Student: The target is a carboxypeptidase regulatory-like domain-containing protein from Gemmataceae, and the sequence shown may be one domain of it. The binder is a 71-residue minibinder.
Target: MRVRLAYVLIAVWACSALGCGSSGPEKFPVIGTVTVNGKPAPLVRVQFRHADQSLPGNLKTPVGMTDESGTFHLSTTGDKDGAVAGEYTVTFEWMSGNDLGAWDKLGGKFAKPETSTFKVRVDPKANALPPFEITVPEAAIVTRPSRPQ
Starting binder: DEDEITIFVDGTPSRAQLERLRRAIDEGRASINLVFREGGFNRMVRFTPAQVRENRRYFRALYRRLARRLQ

The two are predicted to dock like this:
Amino acid sequence: MRVRLAYVLIAVWACSALGCGSSGPEKFPVIGTVTVNGKPAPLVRVQFRHADQSLPGNLKTPVGMTDESGTFHLSTTGDKDGAVAGEYTVTFEWMSGNDLGAWDKLGGKFAKPETSTFKVRVDPKANALPPFEITVPEAAIVTRPSRPQ
Amino acid sequence: DEDEITIFVDGTPSRAQLERLRRAIDEGRASINLVFREGGFNRMVRFTPAQVRENRRYFRALYRRLARRLQ
């Protein structure tokens, strides 16, 4: 009993000392822009997927949403905290609005990482990414979908 | 930034982020982006300042839930 108590207290003390100066992998600021057919596209949900899929859940899936200028900032676990460095595949959903009836105006065409051609690197520094330029036929932009099947 | 704040609904915000959220709700001048974990991905929904003001009861309930996680 006393020996186990002393060991537990020492272990707790050592863990506290080790834990004081350490946190998860460093994240770096990431800002980017999205255009569709040459125009800034607001309400684009931008999903990053890290090439190293062994990373813990949230660290491998930073997300952002574009504002009225088509600009987004990545968030991983907190507000605009950026992303872990590395290689990413990027997907897009161009939301029609922010209500329950909203749909992806790109029809899911850019939403799957398996088929995405958008790949970027996040460097261990502040990142201002090259613009993401989406080009689609105007007729392929979904203006109001049929009801879900 | 001061025009918007992003909140991970399923996470534990820092005390500073939680205070920024409280001010955003009370002042009603900033957008609030809510992030939900769904199927291995993050789903983000933006609420405009007007939508925040119209739904303060919901956002204050959210604030209280998140604040309890820091206790």
């Amino acid at each position: 009993m006393r020996v186990r108590l002393a060991y537990v207290l020492i272990a707790v003390w050592a863990c506290s000392a080790l834990g004081c100066g350490s946190s998860g992998p460093e994240k770096f600021p990431v800002i980017g822009t999205v255009t569709v057919n040459g125009k800034p596209a607001p309400l684009v949900r931008v999903q990053f997927r890290h090439a190293d899929q062994s990373l813990p859940g949230n660290l491998k899936t930073p997300v952002g949403m574009t504002d009225e200028s088509g600009t987004f900032h990545l968030s991983t676990t907190g507000d605009k905290d950026g992303a872990v460095a590395g290689e990413y595949t990027v997907t897009f959903e161009w939301m029609s609005g922010n209500d329950l009836g909203a749909w992806d105006k790109l029809g899911g065409k850019f939403a799957k990482p398996e088929t995405s051609t958008f790949k970027v690197r996040v460097d261990p520094k502040a990142n201002a990414l090259p613009p993401f330029e989406i080009t689609v036929p105007e007729a392929a932009i979904v203006t109001r979908p049929s009801r879900p099947q | 930034d001061e025009d918007e704040i992003t909140i991970f609904v399923d996470g534990t915000p820092s005390r500073a982020q939680l205070e920024r959220l409280r001010r955003a709700i009370d002042e009603g001048r900033a957008s609030i982006n809510l992030v939900f974990r769904e199927g291995g991905f993050n789903r983000m929904v933006r609420f405009t300042p007007a939508q925040v003001r119209e739904n303060r009861r919901y956002f204050r309930a959210l604030y209280r839930r998140l604040a309890r996680r820091l206790q």
Where do the two meet?

Tutor: Three binder strands and its first helix face the target. On strand 1, E4, I5, T6 and F8 run along the target loop S75 to K80, and R20 on helix 1 pairs with the target's D79. On strands 2 and 3, V35, R37, N42, M44 and R46 cover the target's strand residues R45, Q47 and V63 to T66, plus G57, N58 and T61. So the site mixes a charged corner (D79, K80), a greasy patch (V63, M65) and much exposed backbone. All of this, contacts and rankings alike, is computed by models; none of it has been measured in a laboratory.

Student: Take F8->N first. F8 sits on strand 1 against the target's S75, T76, T77 and G78. What does asparagine do there?

Tutor: The candidate ranks far lower, so the starting design remains the incumbent. The model cannot place N8 with confidence, so there are no new contacts to read. A likely reason is that a small polar side chain cannot replace the broad hydrophobic surface of phenylalanine.

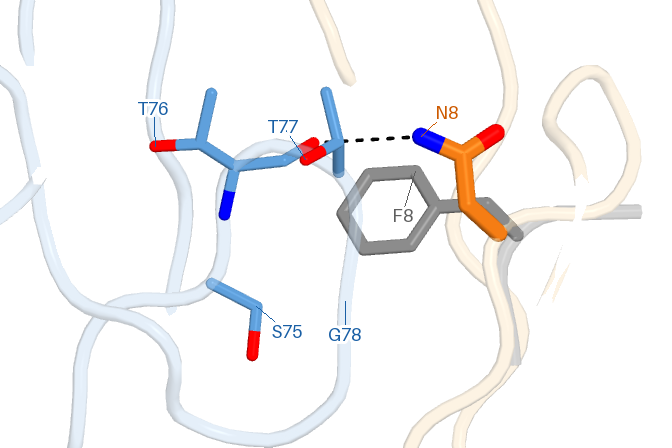
F8->N, with the old side chain in gray, the new one in orange and the target's S75, T76, T77 and G78 in blue. In every panel, a dashed line is a polar contact in that particular model; a bond that most other predictions lack is treated as absent in the text.

Student: Now a pair, R37->Y with F41->Y. R37 on strand 2 hydrogen-bonds to the backbone of the target's G57 and to N58 and T61, while F41 on strand 3 lies against Q47 and P113.

Tutor: Computed binding is essentially unchanged, and the incumbent stays. Y37 rests on G57 and N58, Y41 on Q47 and T61, and the binder's N42 picks up hydrogen bonds to T61 and to the backbone of T76. Perhaps the tyrosines' contact surface makes up for the lost arginine hydrogen bonds, but the pair cannot say what either mutation does alone.

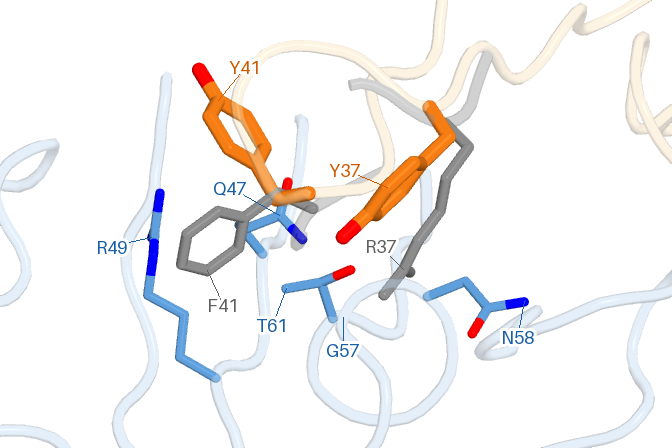
R37->Y and F41->Y, with the old binder laid onto the new pose, near the target's Q47, R49, G57, N58 and T61.

Student: What about R37->Q by itself, starting from the same arginine and the same hydrogen bonds?

Tutor: This one is disfavored by the calculation, by a clear margin, and is not carried forward. Q37 only grazes N58, and nearby F41 and N42 lose their contacts with Q47. Glutamine is shorter than arginine and lacks tyrosine's aromatic surface, so it probably has neither the reach of one nor the coverage of the other.

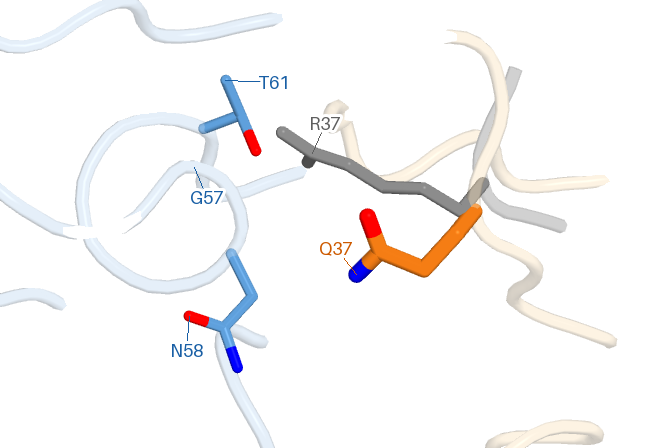
R37->Q beside the target's G57, N58 and T61.

Student: Next is N42->Y with M44->F, both on strand 3. N42 bonds through its own backbone to the target's Q47 and through its side chain to the backbone of T61, and also touches V63. M44 has a backbone hydrogen bond to R45 and covers V63, G64 and M65.

Tutor: Computed binding goes down sharply, and the incumbent holds. Neither new side chain gets a trustworthy position. Two bulky aromatics may be too large for this closely packed strand, but the candidate cannot show which of them does the harm.

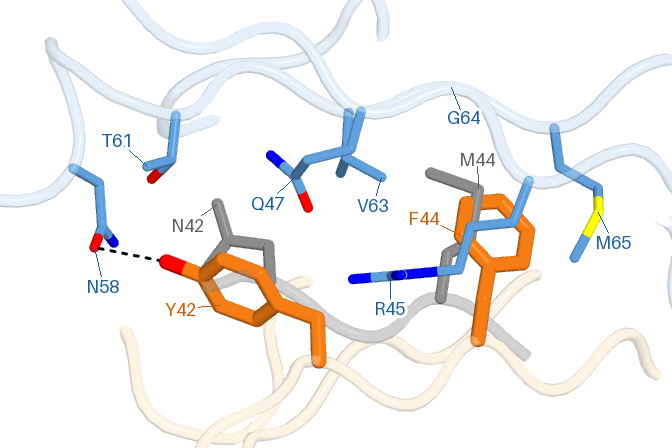
N42->Y and M44->F near the target's R45, Q47, N58, T61, V63, G64 and M65.

Student: Q17->D moves to helix 1, where Q17 makes only marginal contact with the target's G78 and D79. Wouldn't an aspartate beside D79 be repelled?

Tutor: That is a fair worry, yet the candidate ranks higher and becomes the incumbent. The side chain of D17 hydrogen-bonds to the backbone of D79, even though the two negative charges sit close together. That new bond may outweigh the repulsion. Elsewhere, F41 loses Q47 and R46 loses a bond to the backbone of M65, so the contacts do not all point one way.

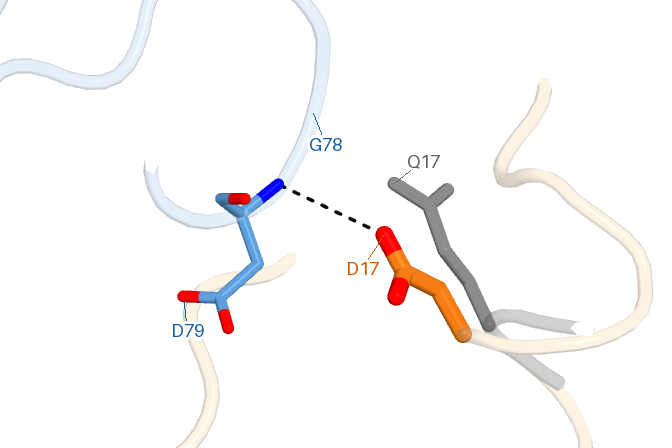
Q17->D beside the target's G78 and D79.

Student: On strand 1, E4->W comes with T6->H. E4 now lies only near the target's K80, while T6 holds D79 with both a backbone and a side-chain hydrogen bond.

Tutor: The calculation strongly disfavors the pair, so D17 stays in an otherwise unaltered incumbent. Neither W4 nor H6 is placed reliably. Both are bulkier than what they replace, which may disturb the strand's fit, but the blame cannot be divided between them.

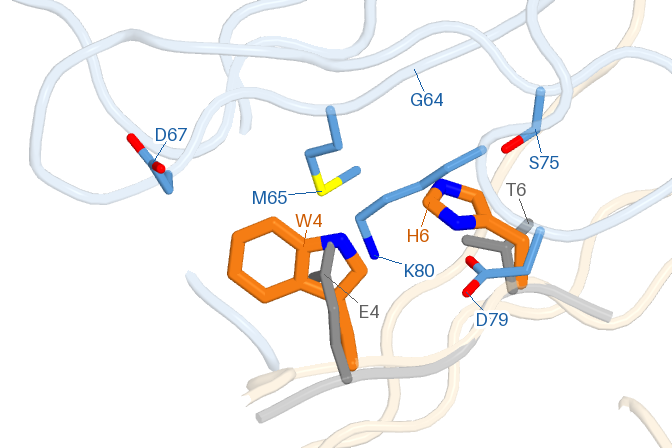
T6->H and E4->W, laid onto the earlier design's pose, near the target's G64, M65, D67, S75, D79 and K80.

Student: M44->L is a quieter mutation. M44 bonds to R45 through its backbone and covers V63, G64 and M65. Does leucine change anything?

Tutor: It does: the candidate ranks higher and is the new incumbent. L44 keeps every one of those contacts, and R46 gains a hydrogen bond to the backbone of T66. The contacts explain little of the gain. At most, they suggest that a compact hydrophobic side chain suits the patch around V63 and M65.

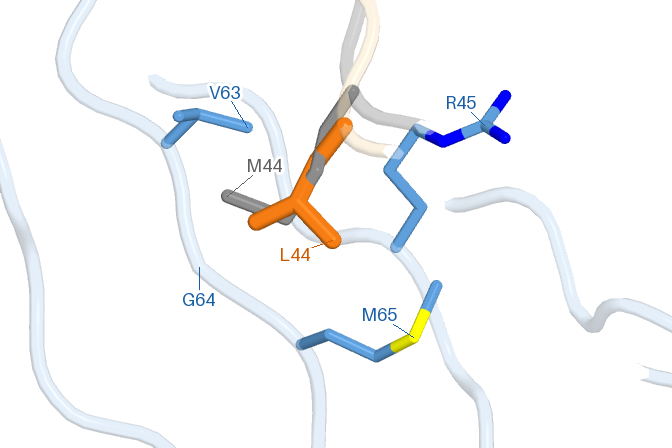
M44->L against the target's R45, V63, G64 and M65.

Student: F8->E is paired with G40->M. F8 now touches V63 as well as S75 to G78, and G40, in a loop, barely reaches T61.

Tutor: Computed binding falls steeply, and the incumbent is kept. The model settles on no dependable position for E8 or M40. A charged side chain is a poor match for the hydrophobic contact F8 makes, which may be much of the trouble, though G40->M could contribute.

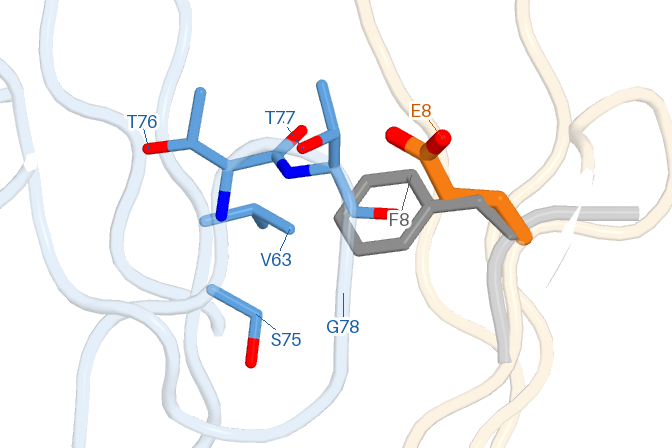
F8->E, laid onto the earlier design's pose, near the target's V63, S75, T76, T77 and G78.

Student: Then D1->W with D17->H. D1 is in the loop at the start of the chain, just within reach of K80, and D17 holds the backbone of D79.

Tutor: The candidate ranks far lower and is dropped. W1 does find H73 and K80, and H17 lies against D79 but without the hydrogen bond to its backbone. T6 gains a bond to D79, while E4, F8 and R46 each lose a contact. Losing the D17 bond may matter, but with two mutations at once that stays a guess.

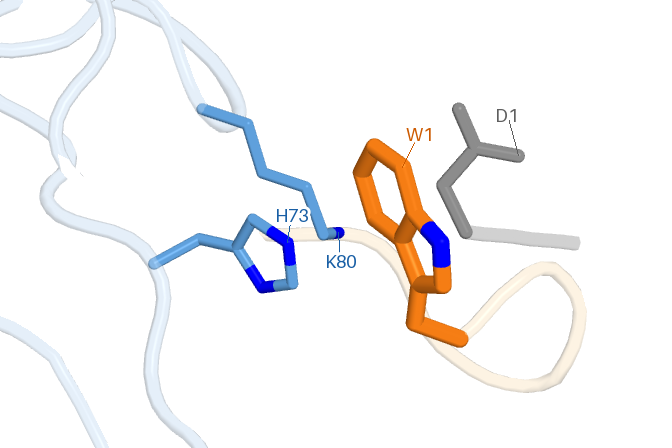
D1->W near the target's H73 and K80.

Student: R46->V is on strand 3. R46 lies on M65 and hydrogen-bonds to the backbone of T66. Could valine do better on a greasy neighbor like M65?

Tutor: The calculation disfavors it heavily, and the incumbent stands. V46 touches M65 and N98, but its side chain cannot hydrogen-bond, which probably counts against it here. F8 and N42 also lose contacts with V63, and N42 its backbone bond to Q47.

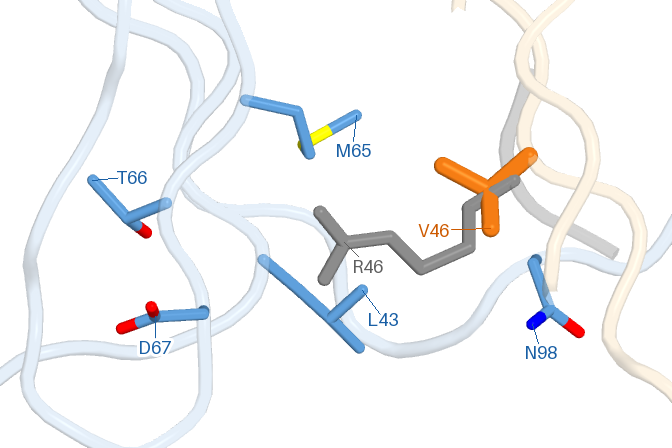
R46->V near the target's L43, M65, T66, D67 and N98.

Student: F8->Y keeps the aromatic ring and adds only a hydroxyl. F8 still covers V63 and S75 to G78. Is that close enough?

Tutor: Apparently not: computed binding goes down by a large margin, and F8 remains. No confident placement emerges for Y8. Since the ring is kept, the added polar hydroxyl is the likely problem, in keeping with the poor showing of asparagine and of the pair containing glutamate.

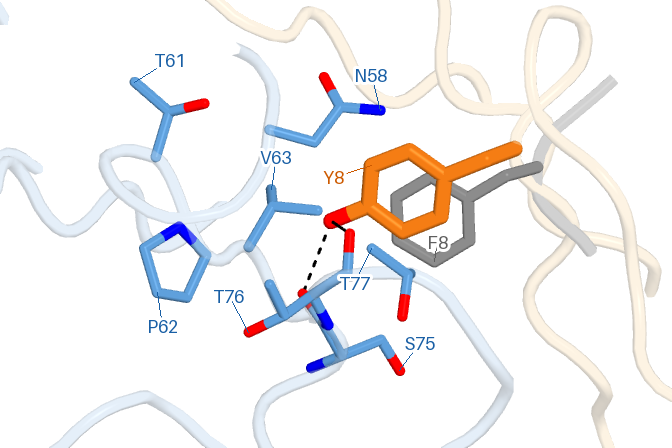
F8->Y near the target's N58, T61, P62, V63, S75, T76 and T77.

Student: E4->D keeps the charge and shortens the side chain. E4 currently has a backbone hydrogen bond to K80.

Tutor: The ranking hardly moves, so the incumbent is retained. D4 keeps the backbone bond and adds a salt bridge with K80, while R46 loses its bond to the backbone of T66. The two changes may offset each other.

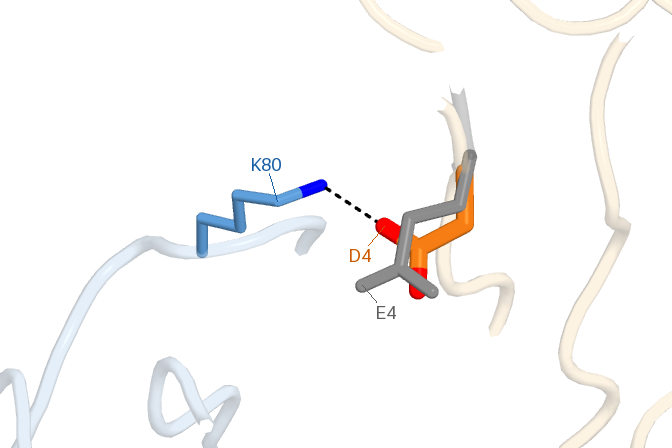
E4->D beside the target's K80.

Student: And E4->D together with I5->L? I5 lies against D79.

Tutor: Again there is no real difference, and neither mutation is kept. D4 pairs with K80 but also sits near the like-charged D79, L5 covers D79 much as I5 did, and R46 again loses T66. Isoleucine and leucine are similar in size and greasiness, so a level result is unsurprising.

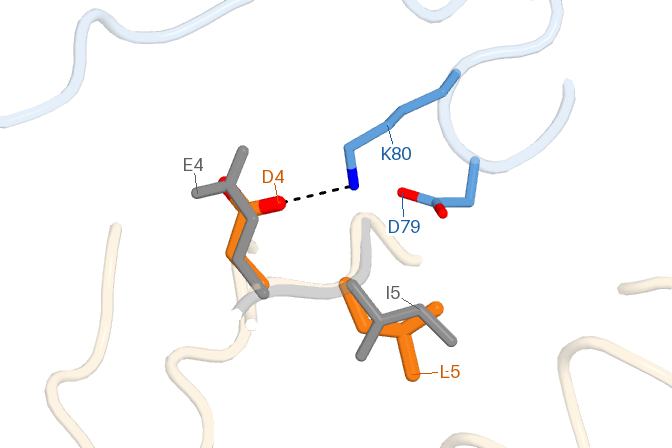
E4->D and I5->L beside the target's D79 and K80.

Student: Back to position 46 with R46->N. The arginine still covers M65 and bonds to the backbone of T66.

Tutor: This candidate comes out level with the incumbent, which keeps its arginine. N46 gives up both contacts but hydrogen-bonds to N98. Set beside the valine result, this suggests that the position wants a polar side chain able to hydrogen-bond, more than it wants arginine in particular.

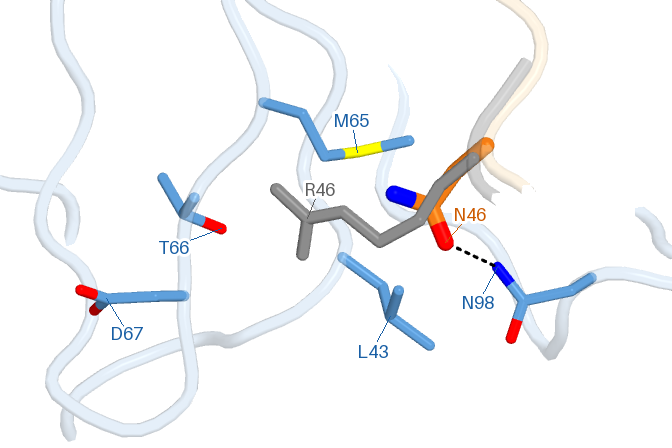
R46->N near the target's L43, M65, T66, D67 and N98.

Student: D3->R and F47->Y come together. D3 is in the loop before strand 1 and F47 is on strand 3, and neither has a lasting contact with the target.

Tutor: The pair is favored by the calculation and becomes the incumbent. Yet R3 and Y47 make no lasting target contact either. The interface therefore gives no explanation, and the gain cannot be assigned to one mutation or the other.

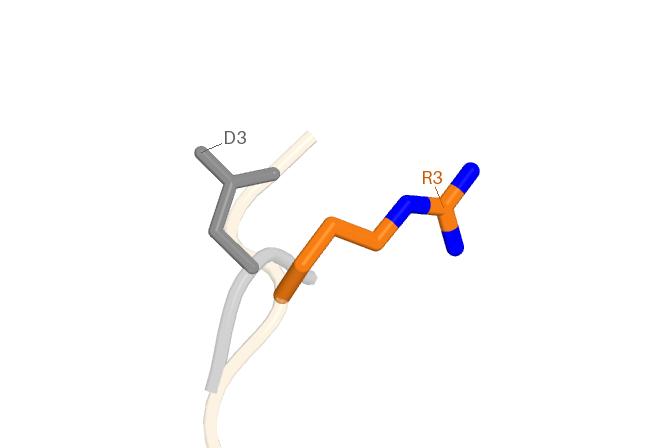
D3->R, with no target residue close enough to be drawn.

Student: Y58->F removes a hydroxyl on helix 2, again away from the target.

Tutor: It makes no meaningful difference to the ranking, and Y58 stays. The modelled pose shifts, but F58 has no steady contact with the target, so the contacts have little to teach here.

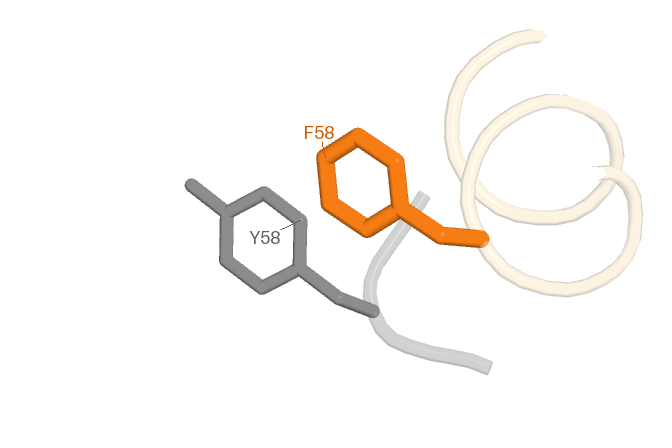
Y58->F, with no target residue close enough to be drawn.

Student: L44->A trims the leucine that now covers R45, V63, G64 and M65.

Tutor: The candidate ranks lower, and L44 is kept. A44 retains the backbone bond to R45 but touches only M65 with its side chain. E4, N33 and V45 gain contacts, while T48 and Q51 lose theirs with N98. Alanine is probably too small to cover the patch.

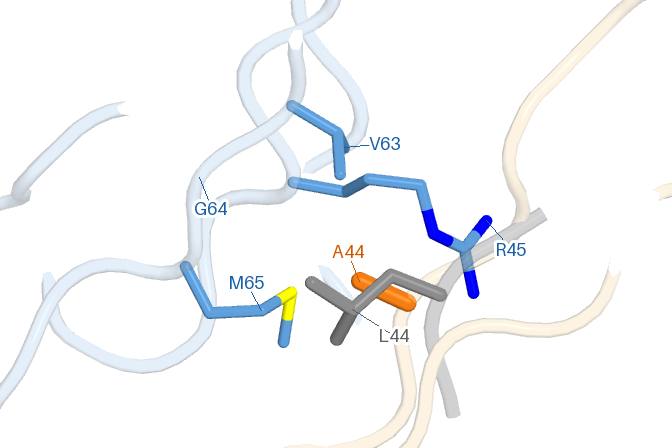
L44->A near the target's R45, V63, G64 and M65.

Student: And L44->N, which is closer to leucine in size but polar?

Tutor: Computed binding drops much further below the incumbent, which is unchanged. N44 keeps its backbone bond to R45 and its contact there, but loses V63, G64 and M65. R37 gains bonds to N58 and the backbone of T76 while losing the one to the backbone of G57. A polar side chain probably suits this greasy patch poorly.

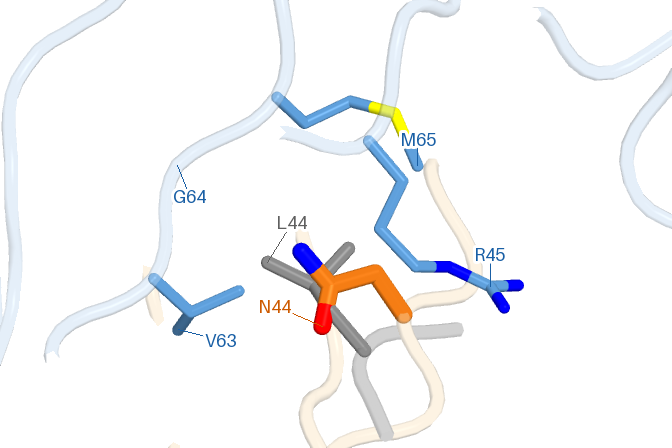
L44->N near the target's R45, V63, G64 and M65.

Student: Which design stands at the end?

Tutor: The one carrying D3->R, Q17->D, M44->L and F47->Y, which ranks far above the start.
Final binder: DEREITIFVDGTPSRADLERLRRAIDEGRASINLVFREGGFNRLVRYTPAQVRENRRYFRALYRRLARRLQ

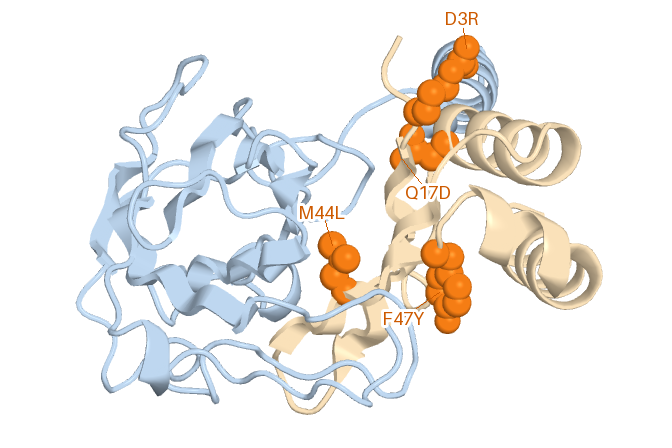
The whole final complex, target in pale blue and binder in pale orange, with the side chains that differ from the start as orange spheres.

Student: So what does this target want from a binder?

Tutor: The predictions favor a plain phenylalanine at position 8, over V63 and the S75 to G78 loop. Avoid polar groups there, even tyrosine's hydroxyl. At 44 they favor a mid-sized hydrophobic residue, with leucine ahead of methionine; alanine covers too little and asparagine does worse still. Phenylalanine there failed only alongside N42->Y, so it remains in doubt.

At 46, keep a side chain that can hydrogen-bond: arginine and asparagine rank alike, and valine falls far behind. At 37, arginine serves well by reaching G57 and T61, and glutamine does not. Tyrosine held level, but only together with F41->Y. At 17, aspartate beats glutamine, apparently by bonding to the backbone of D79, and histidine fared badly only in a pair.

At the D79 and K80 corner, position 4 accepts either acid, and leucine at 5 passed alongside E4->D. Bulky rings at 4 and 6 did badly as a pair, so treat them with caution. N42 bonds to Q47 and T61 and is worth keeping, though it was never tested alone. Finally, D3->R with F47->Y shows that a predicted gain can come without any visible contact, and such a gain deserves the least confident explanation.